# Substitutions in a nanobody against glycine cleavage system H protein

The target was a bacterial glycine cleavage system H protein, the lipoyl-bearing carrier that shuttles intermediates during glycine breakdown. The site addressed by the nanobody spanned strands, a loop and a neighbouring helix, where nonpolar side chains lay among acidic ones.

Target sequence: MPYPAEYRYTHDHEWLRIEGNRARIGITRHAQEELGDIVFVELPTVGSAFGAGENLATVESVKAVGEVHAPFAGTVVEVNGDLESAPETVNQSAHEAGWLAVIESADPIDASAFLDAAGYEALLAEG

Starting nanobody: QVQLQESGGGVVGPGGSLRLACAFSGRTLAIYTFAWFRQTPGEERDFVAAIDPASGSTSYGDFVEGRFTITRDNAKNTVNLQMNFLKPEDTADYYCAAIVRGFRGDDIFYWGQGTQVTVSS

Modelled complex:
Amino acid sequence: MPYPAEYRYTHDHEWLRIEGNRARIGITRHAQEELGDIVFVELPTVGSAFGAGENLATVESVKAVGEVHAPFAGTVVEVNGDLESAPETVNQSAHEAGWLAVIESADPIDASAFLDAAGYEALLAEG
Amino acid sequence: QVQLQESGGGVVGPGGSLRLACAFSGRTLAIYTFAWFRQTPGEERDFVAAIDPASGSTSYGDFVEGRFTITRDNAKNTVNLQMNFLKPEDTADYYCAAIVRGFRGDDIFYWGQGTQVTVSS
Repeated sequence: MPYPAEYRYTHDHEWLRIEGNRARIGITRHAQEELGDIVFVELPTVGSAFGAGENLATVESVKAVGEVHAPFAGTVVEVNGDLESAPETVNQSAHEAGWLAVIESADPIDASAFLDAAGYEALLAEG
Repeated sequence: QVQLQESGGGVVGPGGSLRLACAFSGRTLAIYTFAWFRQTPGEERDFVAAIDPASGSTSYGDFVEGRFTITRDNAKNTVNLQMNFLKPEDTADYYCAAIVRGFRGDDIFYWGQGTQVTVSS
């Protein structure tokens, strides 16, 4: 399945759906495949502020851990509470139902700072 | 995520012994390698000892020279470092670490807050 063209991607295998000063954030299909069966997701608290690159959330699998980094400085405005009881949703629907958090920036979000789908696919082909 | 708390540090004379303990808690603990590191001010952390979660195999930094022993007590969720024949050079902050494979192929380190060991002449 192709990577959604309307999303942006990080080198750390996060995706962003940017709408205004907000971005919905999750991990890519590649990331959930590398993690394997996800058994726990540690979500941030709504209202918490994060700097760019800070650990926003943690995804734990039966074999590995994935740290999800805030792609820009912002405040958490929403979290996907369904993942508390159904963390496997990230495996099943990484780019849709498996979203983790929504972050709001005080500044305009610069989409050009992130990879588009073609750039992300090129990143995966290198590694 | 995994949480770590060290204890057992203190002041001891040369040739003495101390036993450090690291209490750990969290989920999926079976995937973590537990280790001890030490640090003196202004320097990077030096590897002391590690114990593999599956095999129980141990490894040690060269400076240990057979003087320290790392063990894991799964019933108490602790990792212990028995330190014998201590030298002034062993003076440092000692940190427990939990190490896990990240999905990016990197190692991810989770650290305790440290416990001071001072070997005074």

All structures and effects on binding described here were a model's predictions, and none was measured. Residues are numbered sequentially along each chain, without an antibody numbering scheme.

At the outset, the binder's CDR1 loop met target Phe40, Glu60, Lys63 and Ala64. Its CDR3 loop ran alongside target Val65 and reached the helix bearing Ala31 and Leu35. Each round made substitutions in the working design, the best binder predicted up to that point.

## Round 1: tyrosine in place of Arg101, alanine in place of Phe103

Both original CDR3 residues made backbone hydrogen bonds with target Val65, and the phenylalanine rested against target His13, Ala31, Glu34, Leu35 and Gly66. When the substitutions were introduced, the prediction was much looser binding, and the starting design was kept.

No reliable placement of the binder emerged. Alanine may have left too much nonpolar surface uncovered, although the tyrosine could also have contributed.

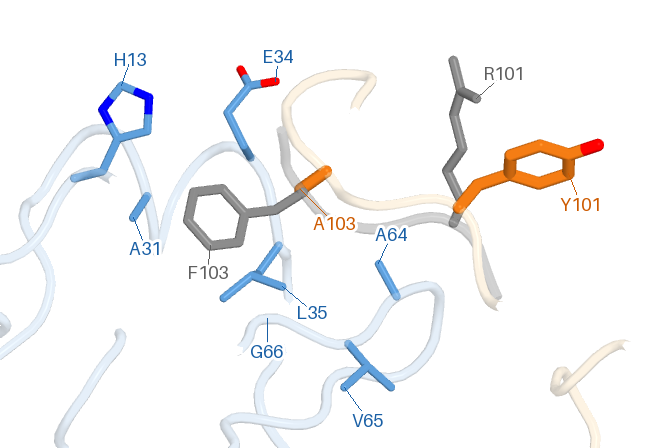
Alanine in place of Phe103 and tyrosine in place of Arg101, with old side chains gray, new ones orange, and target residues, including His13, Leu35 and Val65, blue. Here and below, any dashes link polar atoms that lie close in one sampled model; the text follows the consensus of the predictions, so the two can differ.

## Round 2: asparagine in place of Thr28, leucine in place of Ile108

Thr28 in CDR1 had hydrogen-bonded to target Glu60, while Ile108 in CDR3 lay against target Val65 and Glu67. The variant was flagged as probably tighter in predicted binding, and it became the working design.

Asparagine bonded to the backbone of target Ser61, and leucine kept the same partners as isoleucine. Binder Phe103 lost its backbone bond to target Val65. The new polar contact or a better-fitting aliphatic shape might have supplied the gain.

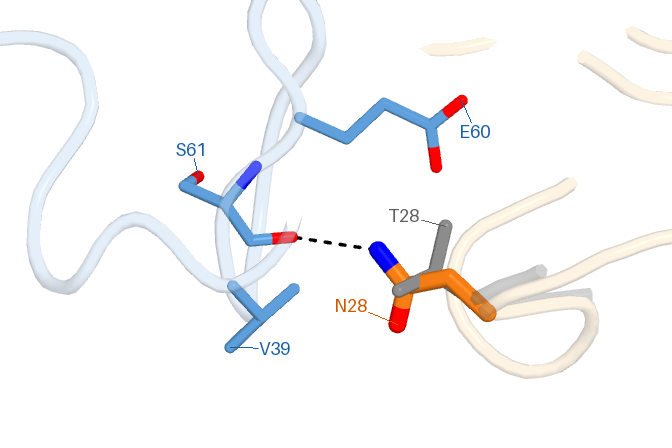
Asparagine in place of Thr28, beside target Val39, Glu60 and Ser61.

## Round 3: valine in place of Phe103, phenylalanine in place of Tyr110

Binder Phe103 had covered target His13, Ala31, Leu35 and Gly66, and Tyr110 in CDR3 had hydrogen-bonded to target Glu67. Relative to the working design, the pair seemed to disfavor modelled complex formation and was dropped.

Valine no longer reached target His13 but restored the backbone bond to Val65. Binder Phe110 found no lasting partner, suggesting that the hydroxyl, a good donor to a carboxylate, had mattered.

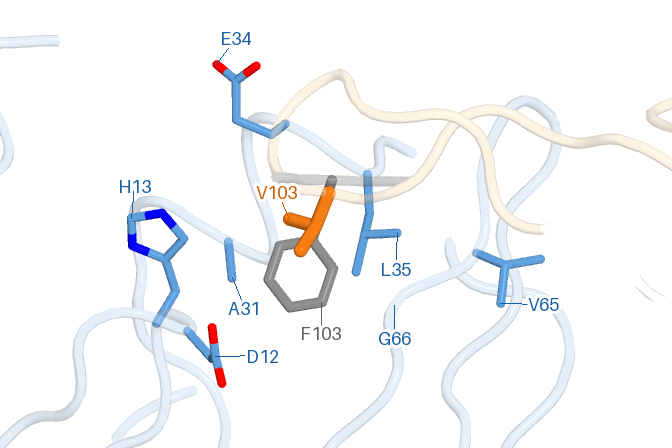
Valine in place of Phe103, near target His13, Ala31, Leu35 and Val65.

## Round 4: proline in place of Arg101, valine in place of Phe103

Binder Arg101 had held target Val65 through its backbone, while Phe103 occupied the patch around target Ala31 and Leu35. The computed interface was plausibly as stable as before, and the working design stood.

Both new residues made backbone bonds with target Val65, and valine still touched Ala31 and Leu35. Proline lacks an amide hydrogen but retains a carbonyl acceptor, which probably explained its tolerance.

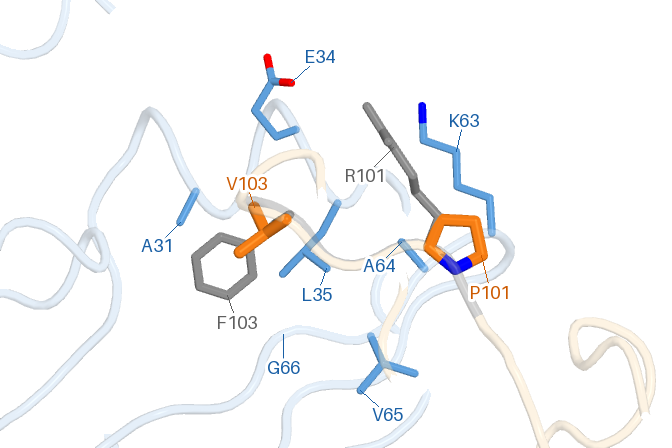
Proline in place of Arg101 and valine in place of Phe103, near target Ala31, Leu35 and Val65.

## Round 5: arginine in place of Asn28, asparagine in place of Arg104

Binder Asn28 had bonded to the backbone of target Ser61. Arg104 in CDR3 had formed salt bridges with target Asp12 and Glu14 and bonded to the backbones of Asp12 and Glu67. Checked in silico, the variant looked like a downgrade and was set aside.

The new arginine gained a salt bridge to target Glu60, packing against Val39 and bonds to the Ser61 and Val62 backbones. However, binder Asn104 made no persistent contact, and Ile31 left target Lys63. These losses apparently outweighed the gains.

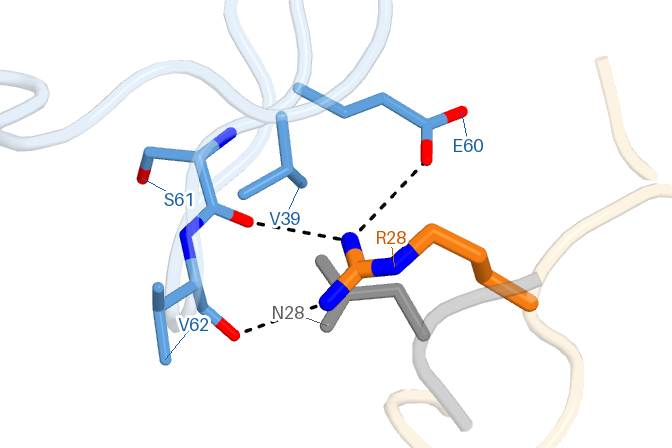
Arginine in place of Asn28, with target Val39, Glu60, Ser61 and Val62.

## Round 6: leucine in place of Phe103, valine in place of Leu108

Binder Phe103 had lain against the target helix, and Leu108 against target Val65 and Glu67. Introducing the pair gave looser predicted binding, so neither was retained.

The new leucine preserved much of the ring's packing. The shorter valine fell out of steady contact, and binder Tyr110 lost its bond to target Glu67, making insufficient reach at position 108 a likely cause.

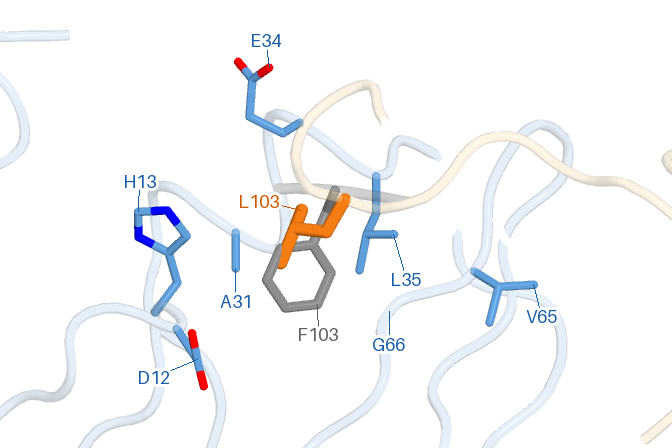
Leucine in place of Phe103, near target His13, Ala31 and Leu35.

## Round 7: valine in place of Ile31, arginine in place of Tyr110

Ile31 in CDR1 had leaned on target Lys63 and Ala64, and binder Tyr110 had bonded to target Glu67. The prediction flagged this variant as probably far looser than the working design, which was kept.

The modelled arrangement was too uncertain to reveal a cause. Offering a positive charge where a glutamate had been the partner was evidently not enough.

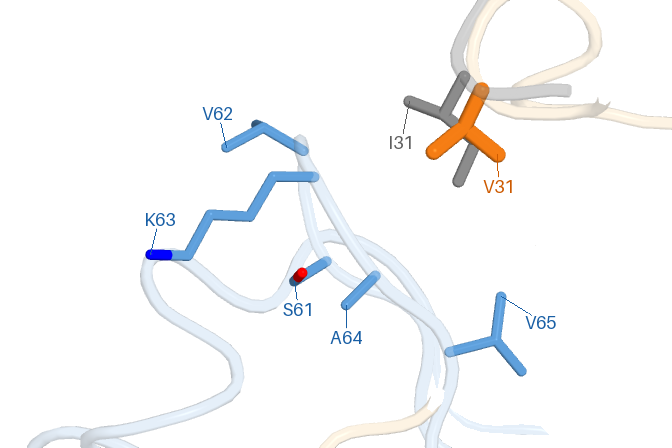
Valine in place of Ile31, beside target Lys63 and Ala64.

## Round 8: serine in place of Arg101, leucine in place of Phe103

Binder Arg101 had paired with the backbone of target Val65, while Phe103 touched target His13, Ala31, Leu35 and Gly66. The substitutions seemed to leave predicted complex formation unaffected and were not adopted.

Serine kept the backbone bond, and leucine retained all those partners except His13. As in round 4, the main chain appeared to do the work at position 101.

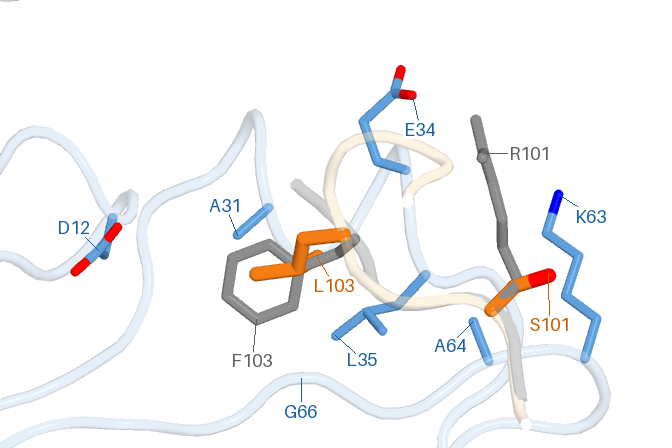
Serine in place of Arg101 and leucine in place of Phe103, near target Ala31, Leu35 and Ala64.

## Round 9: lysine in place of Asn28, tryptophan in place of Tyr32

In CDR1, Asn28 had bonded to the backbone of target Ser61, whereas Tyr32 only grazed target Val65. The modelled interface was plausibly less stable, and the pair was discarded.

Lysine found no regular partner, and tryptophan merely brushed target Glu60 and Val65. Backbone bonds gained by binder Gln1 and Phe103 apparently did not compensate for the changes in CDR1.

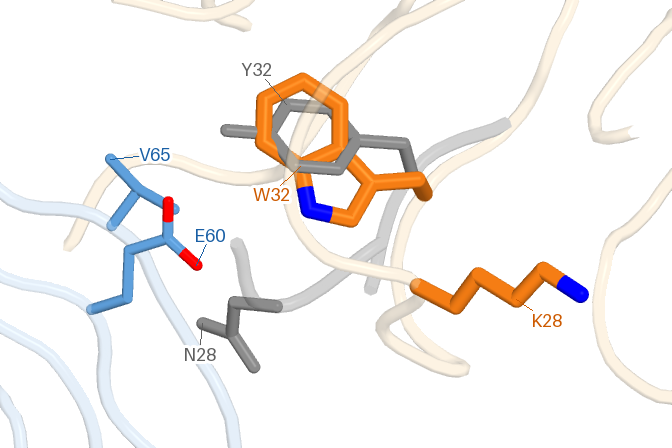
Lysine in place of Asn28 and tryptophan in place of Tyr32, near target Glu60 and Val65, with the old binder superposed on the new pose.

## Round 10: methionine in place of Asn28, lysine in place of Ile31

Binder Asn28 had engaged the backbone of target Ser61, and Ile31 had rested on target Lys63 and Ala64. In silico this looked like an upgrade, and it became the working design.

Methionine settled against target Val62. Lysine preserved isoleucine's packing, took over the bond to target Ser61 and added a salt bridge to Glu60. A hydrocarbon stem with a charged tip plausibly suited this mixed surface, although the two contributions were not separated.

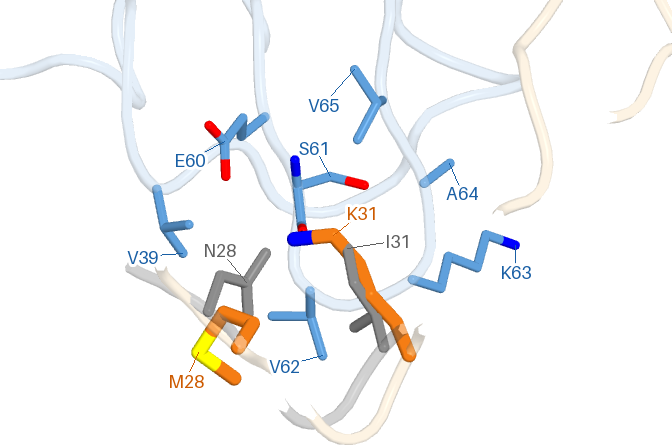
Methionine in place of Asn28 and lysine in place of Ile31, along target Glu60 to Val65.

## Round 11: isoleucine in place of Arg27, tyrosine in place of Val100

Arg27 in CDR1 had lain on target Phe40 and formed a salt bridge with Glu60. Val100 in CDR3 had touched target Ala64 and Val65. Relative to the working design, the pair seemed to strongly disfavor predicted complex formation and was rejected.

No dependable pose resulted. Loss of the charge pair and crowding by the larger ring were both possible explanations.

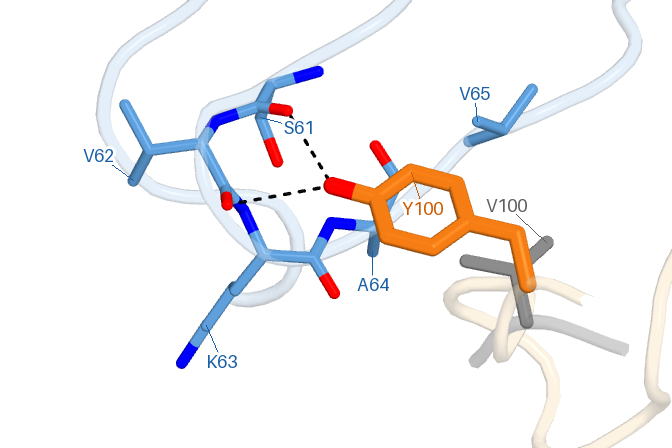
Tyrosine in place of Val100, near target Lys63, Ala64 and Val65.

## Round 12: valine in place of Phe103, aspartate in place of Arg104

Binder Phe103 had covered the patch at the target helix, while Arg104 paired with target Asp12 and bonded to the Glu67 backbone. The computed interface was plausibly more stable, and both substitutions were carried forward.

Valine nestled among target His13, Ala31, Glu34 and Leu35. Aspartate hydrogen-bonded to target His13 and His30, whose rings can donate to a carboxylate. Since the same valine had accompanied no gain earlier, this change of partners was the likelier source of improvement.

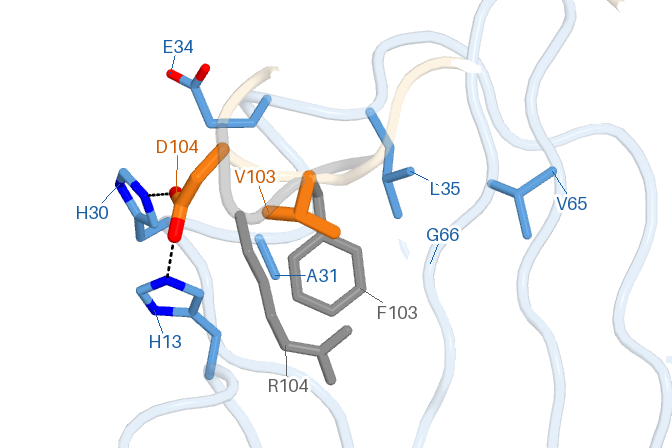
Valine in place of Phe103 and aspartate in place of Arg104, near target His13, His30, Ala31 and Leu35.

## Round 13: leucine in place of Arg101, arginine in place of Tyr110

Besides contacting target Ala64 and Val65, binder Arg101 now formed a salt bridge with target Glu34, close to the like-charged Lys63. Binder Tyr110 still bonded to target Glu67. With the substitutions introduced, looser binding was predicted, and the working design stood.

Leucine kept target Ala64 and Val65 but lost Glu34, while the new arginine engaged nothing consistently. Either missing glutamate contact could have been responsible.

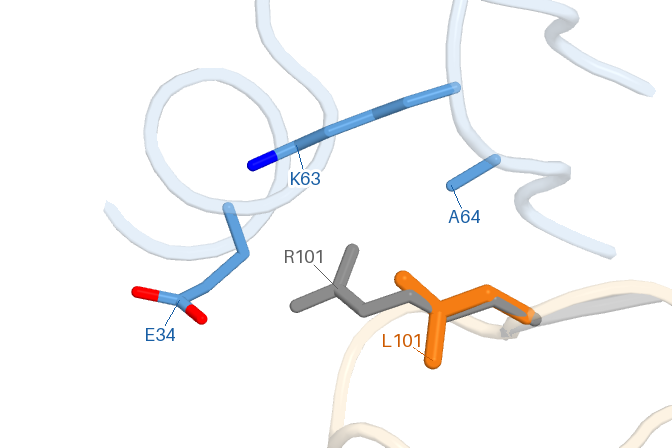
Leucine in place of Arg101, with target Glu34, Lys63 and Ala64.

## Round 14: leucine in place of Val103, serine in place of Tyr110

Binder Val103 had touched target His13 and the helix, and Tyr110 had reached target Glu67. The variant was flagged as probably far looser in the model and was dropped.

Leucine met target Ala31, Leu35 and Gyl66's position on the strand, but neither it nor binder Asp104 lay against target His13. Serine made no sustained contact, presumably because its hydroxyl sat too near the main chain to reach the glutamate.

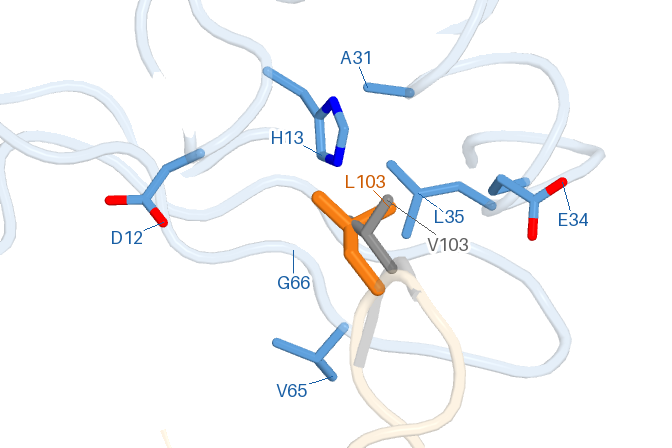
Leucine in place of Val103, near target His13, Ala31, Leu35 and Gly66.

## Round 15: isoleucine in place of Lys31, proline in place of Arg101

Binder Lys31 and Arg101 had formed salt bridges with target Glu60 and Glu34, respectively. Modelled complex formation seemed unaffected relative to the working design, which was retained.

Both bridges vanished, but isoleucine still lay on target Lys63 and Ala64, and proline kept the backbone bond to target Val65. Exposed charge pairs often barely repay the cost of shedding water. The result cautioned against crediting lysine alone in round 10.

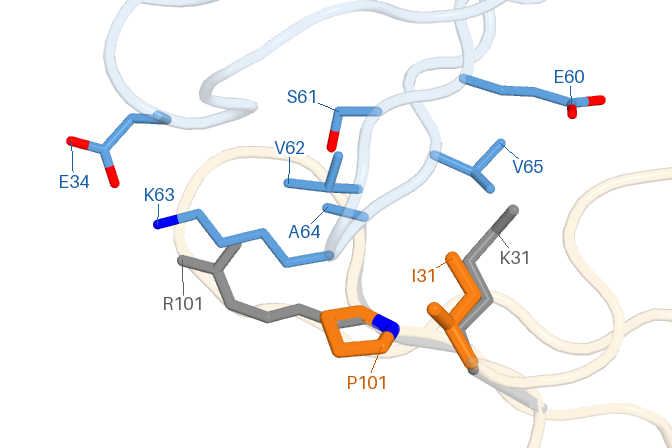
Isoleucine in place of Lys31 and proline in place of Arg101, near target Glu34, Glu60 and Val65.

## Round 16: leucine in place of Val103, tyrosine in place of Asp104

Binder Val103 had sat against the target helix, and Asp104 had bonded to target His13 and His30. The computational check suggested a downgrade, and the pair was not kept.

Leucine retained most of the packing. Tyrosine lay against target Asp12 and His13 and bonded to the Asp12 backbone, probably a poor exchange for the hydrogen bonds to the histidines.

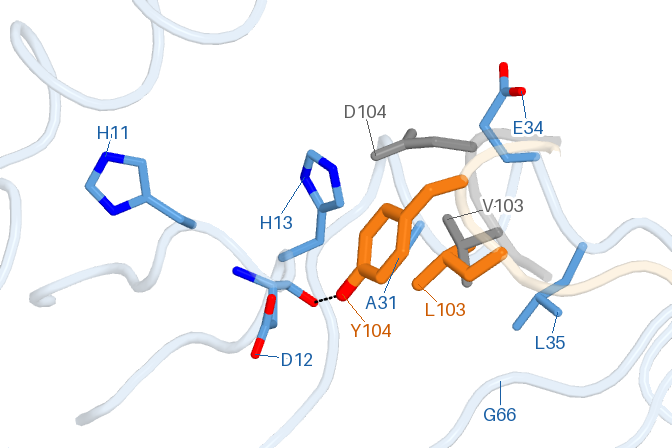
Leucine in place of Val103 and tyrosine in place of Asp104, near target Asp12, His13 and Leu35.

## Round 17: valine in place of Tyr32, alanine in place of Gly102

Tyr32 in CDR1 had only brushed target Val65, and Gly102 in CDR3 had skimmed target Ala64 and Val65. Introducing the pair gave much looser predicted binding, so the working design remained.

The binder could not be placed with confidence, and such faint contacts did not explain the loss. Glycine may have permitted a necessary loop shape, or tyrosine may have supported the loops.

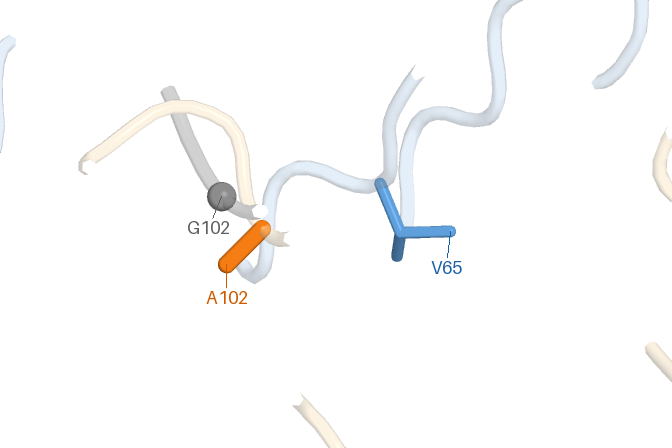
Alanine in place of Gly102, beside target Val65.

## Round 18: methionine in place of Arg27, serine in place of Val100

Binder Arg27 had engaged target Phe40 and Glu60, and Val100 had rested on target Val65. The prediction flagged the variant as probably far looser, and it was rejected.

As in round 11, no trustworthy arrangement emerged. Crowding could hardly apply to serine, so the shared cause was more likely the loss of arginine, of valine's compact nonpolar fit, or of both.

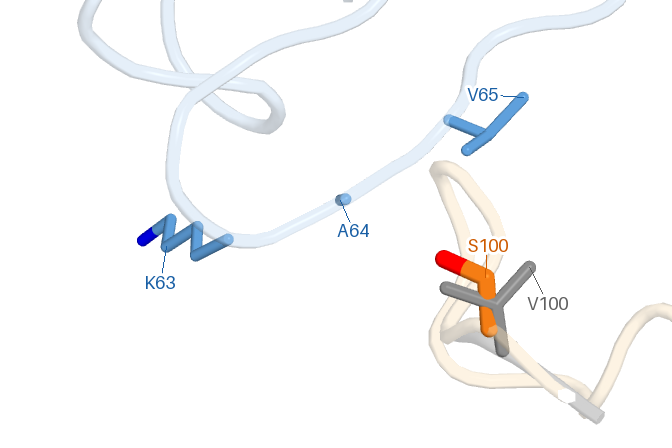
Serine in place of Val100, with target Lys63, Ala64 and Val65.

## The resulting design and the target's preferences

The best design came from round 12 and was predicted to bind far better than the start. It carried Met28, Lys31, Val103, Asp104 and Leu108, and its interface was modelled with moderate confidence.

Final nanobody: QVQLQESGGGVVGPGGSLRLACAFSGRMLAKYTFAWFRQTPGEERDFVAAIDPASGSTSYGDFVEGRFTITRDNAKNTVNLQMNFLKPEDTADYYCAAIVRGVDGDDLFYWGQGTQVTVSS

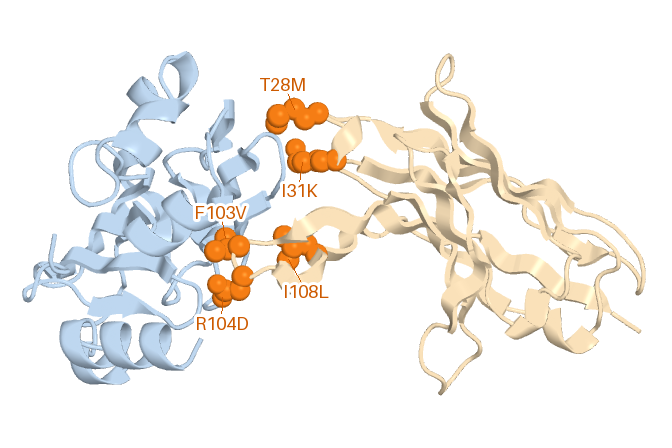
The whole final complex, with the target pale blue, the binder pale orange and side chains differing from the start as orange spheres.

In CDR1, the predictions favored long side chains: Arg27 against target Phe40 and Glu60, Met28 finally against target Val39 and Glu60, and lysine or isoleucine at position 31 over target Lys63 and Ala64.

In CDR3, they favored aliphatic Val100 and Leu108 around target Val65, and a nonpolar residue at position 103 against the target helix, with valine sufficient. Position 101 chiefly supplied a backbone bond and tolerated proline or serine. The preferred polar contacts joined binder Asp104 to target His13 and His30, and binder Tyr110 to target Glu67.

Because substitutions came in pairs, warnings about single binder positions remained inferences. The predictions argued against replacing Tyr110, shortening Leu108, reducing position 103 to alanine, or disturbing Arg27 with Val100 or Tyr32 with Gly102. Despite the site's acidity, they favored fitted packing and well-placed hydrogen bonds more consistently than added positive charge.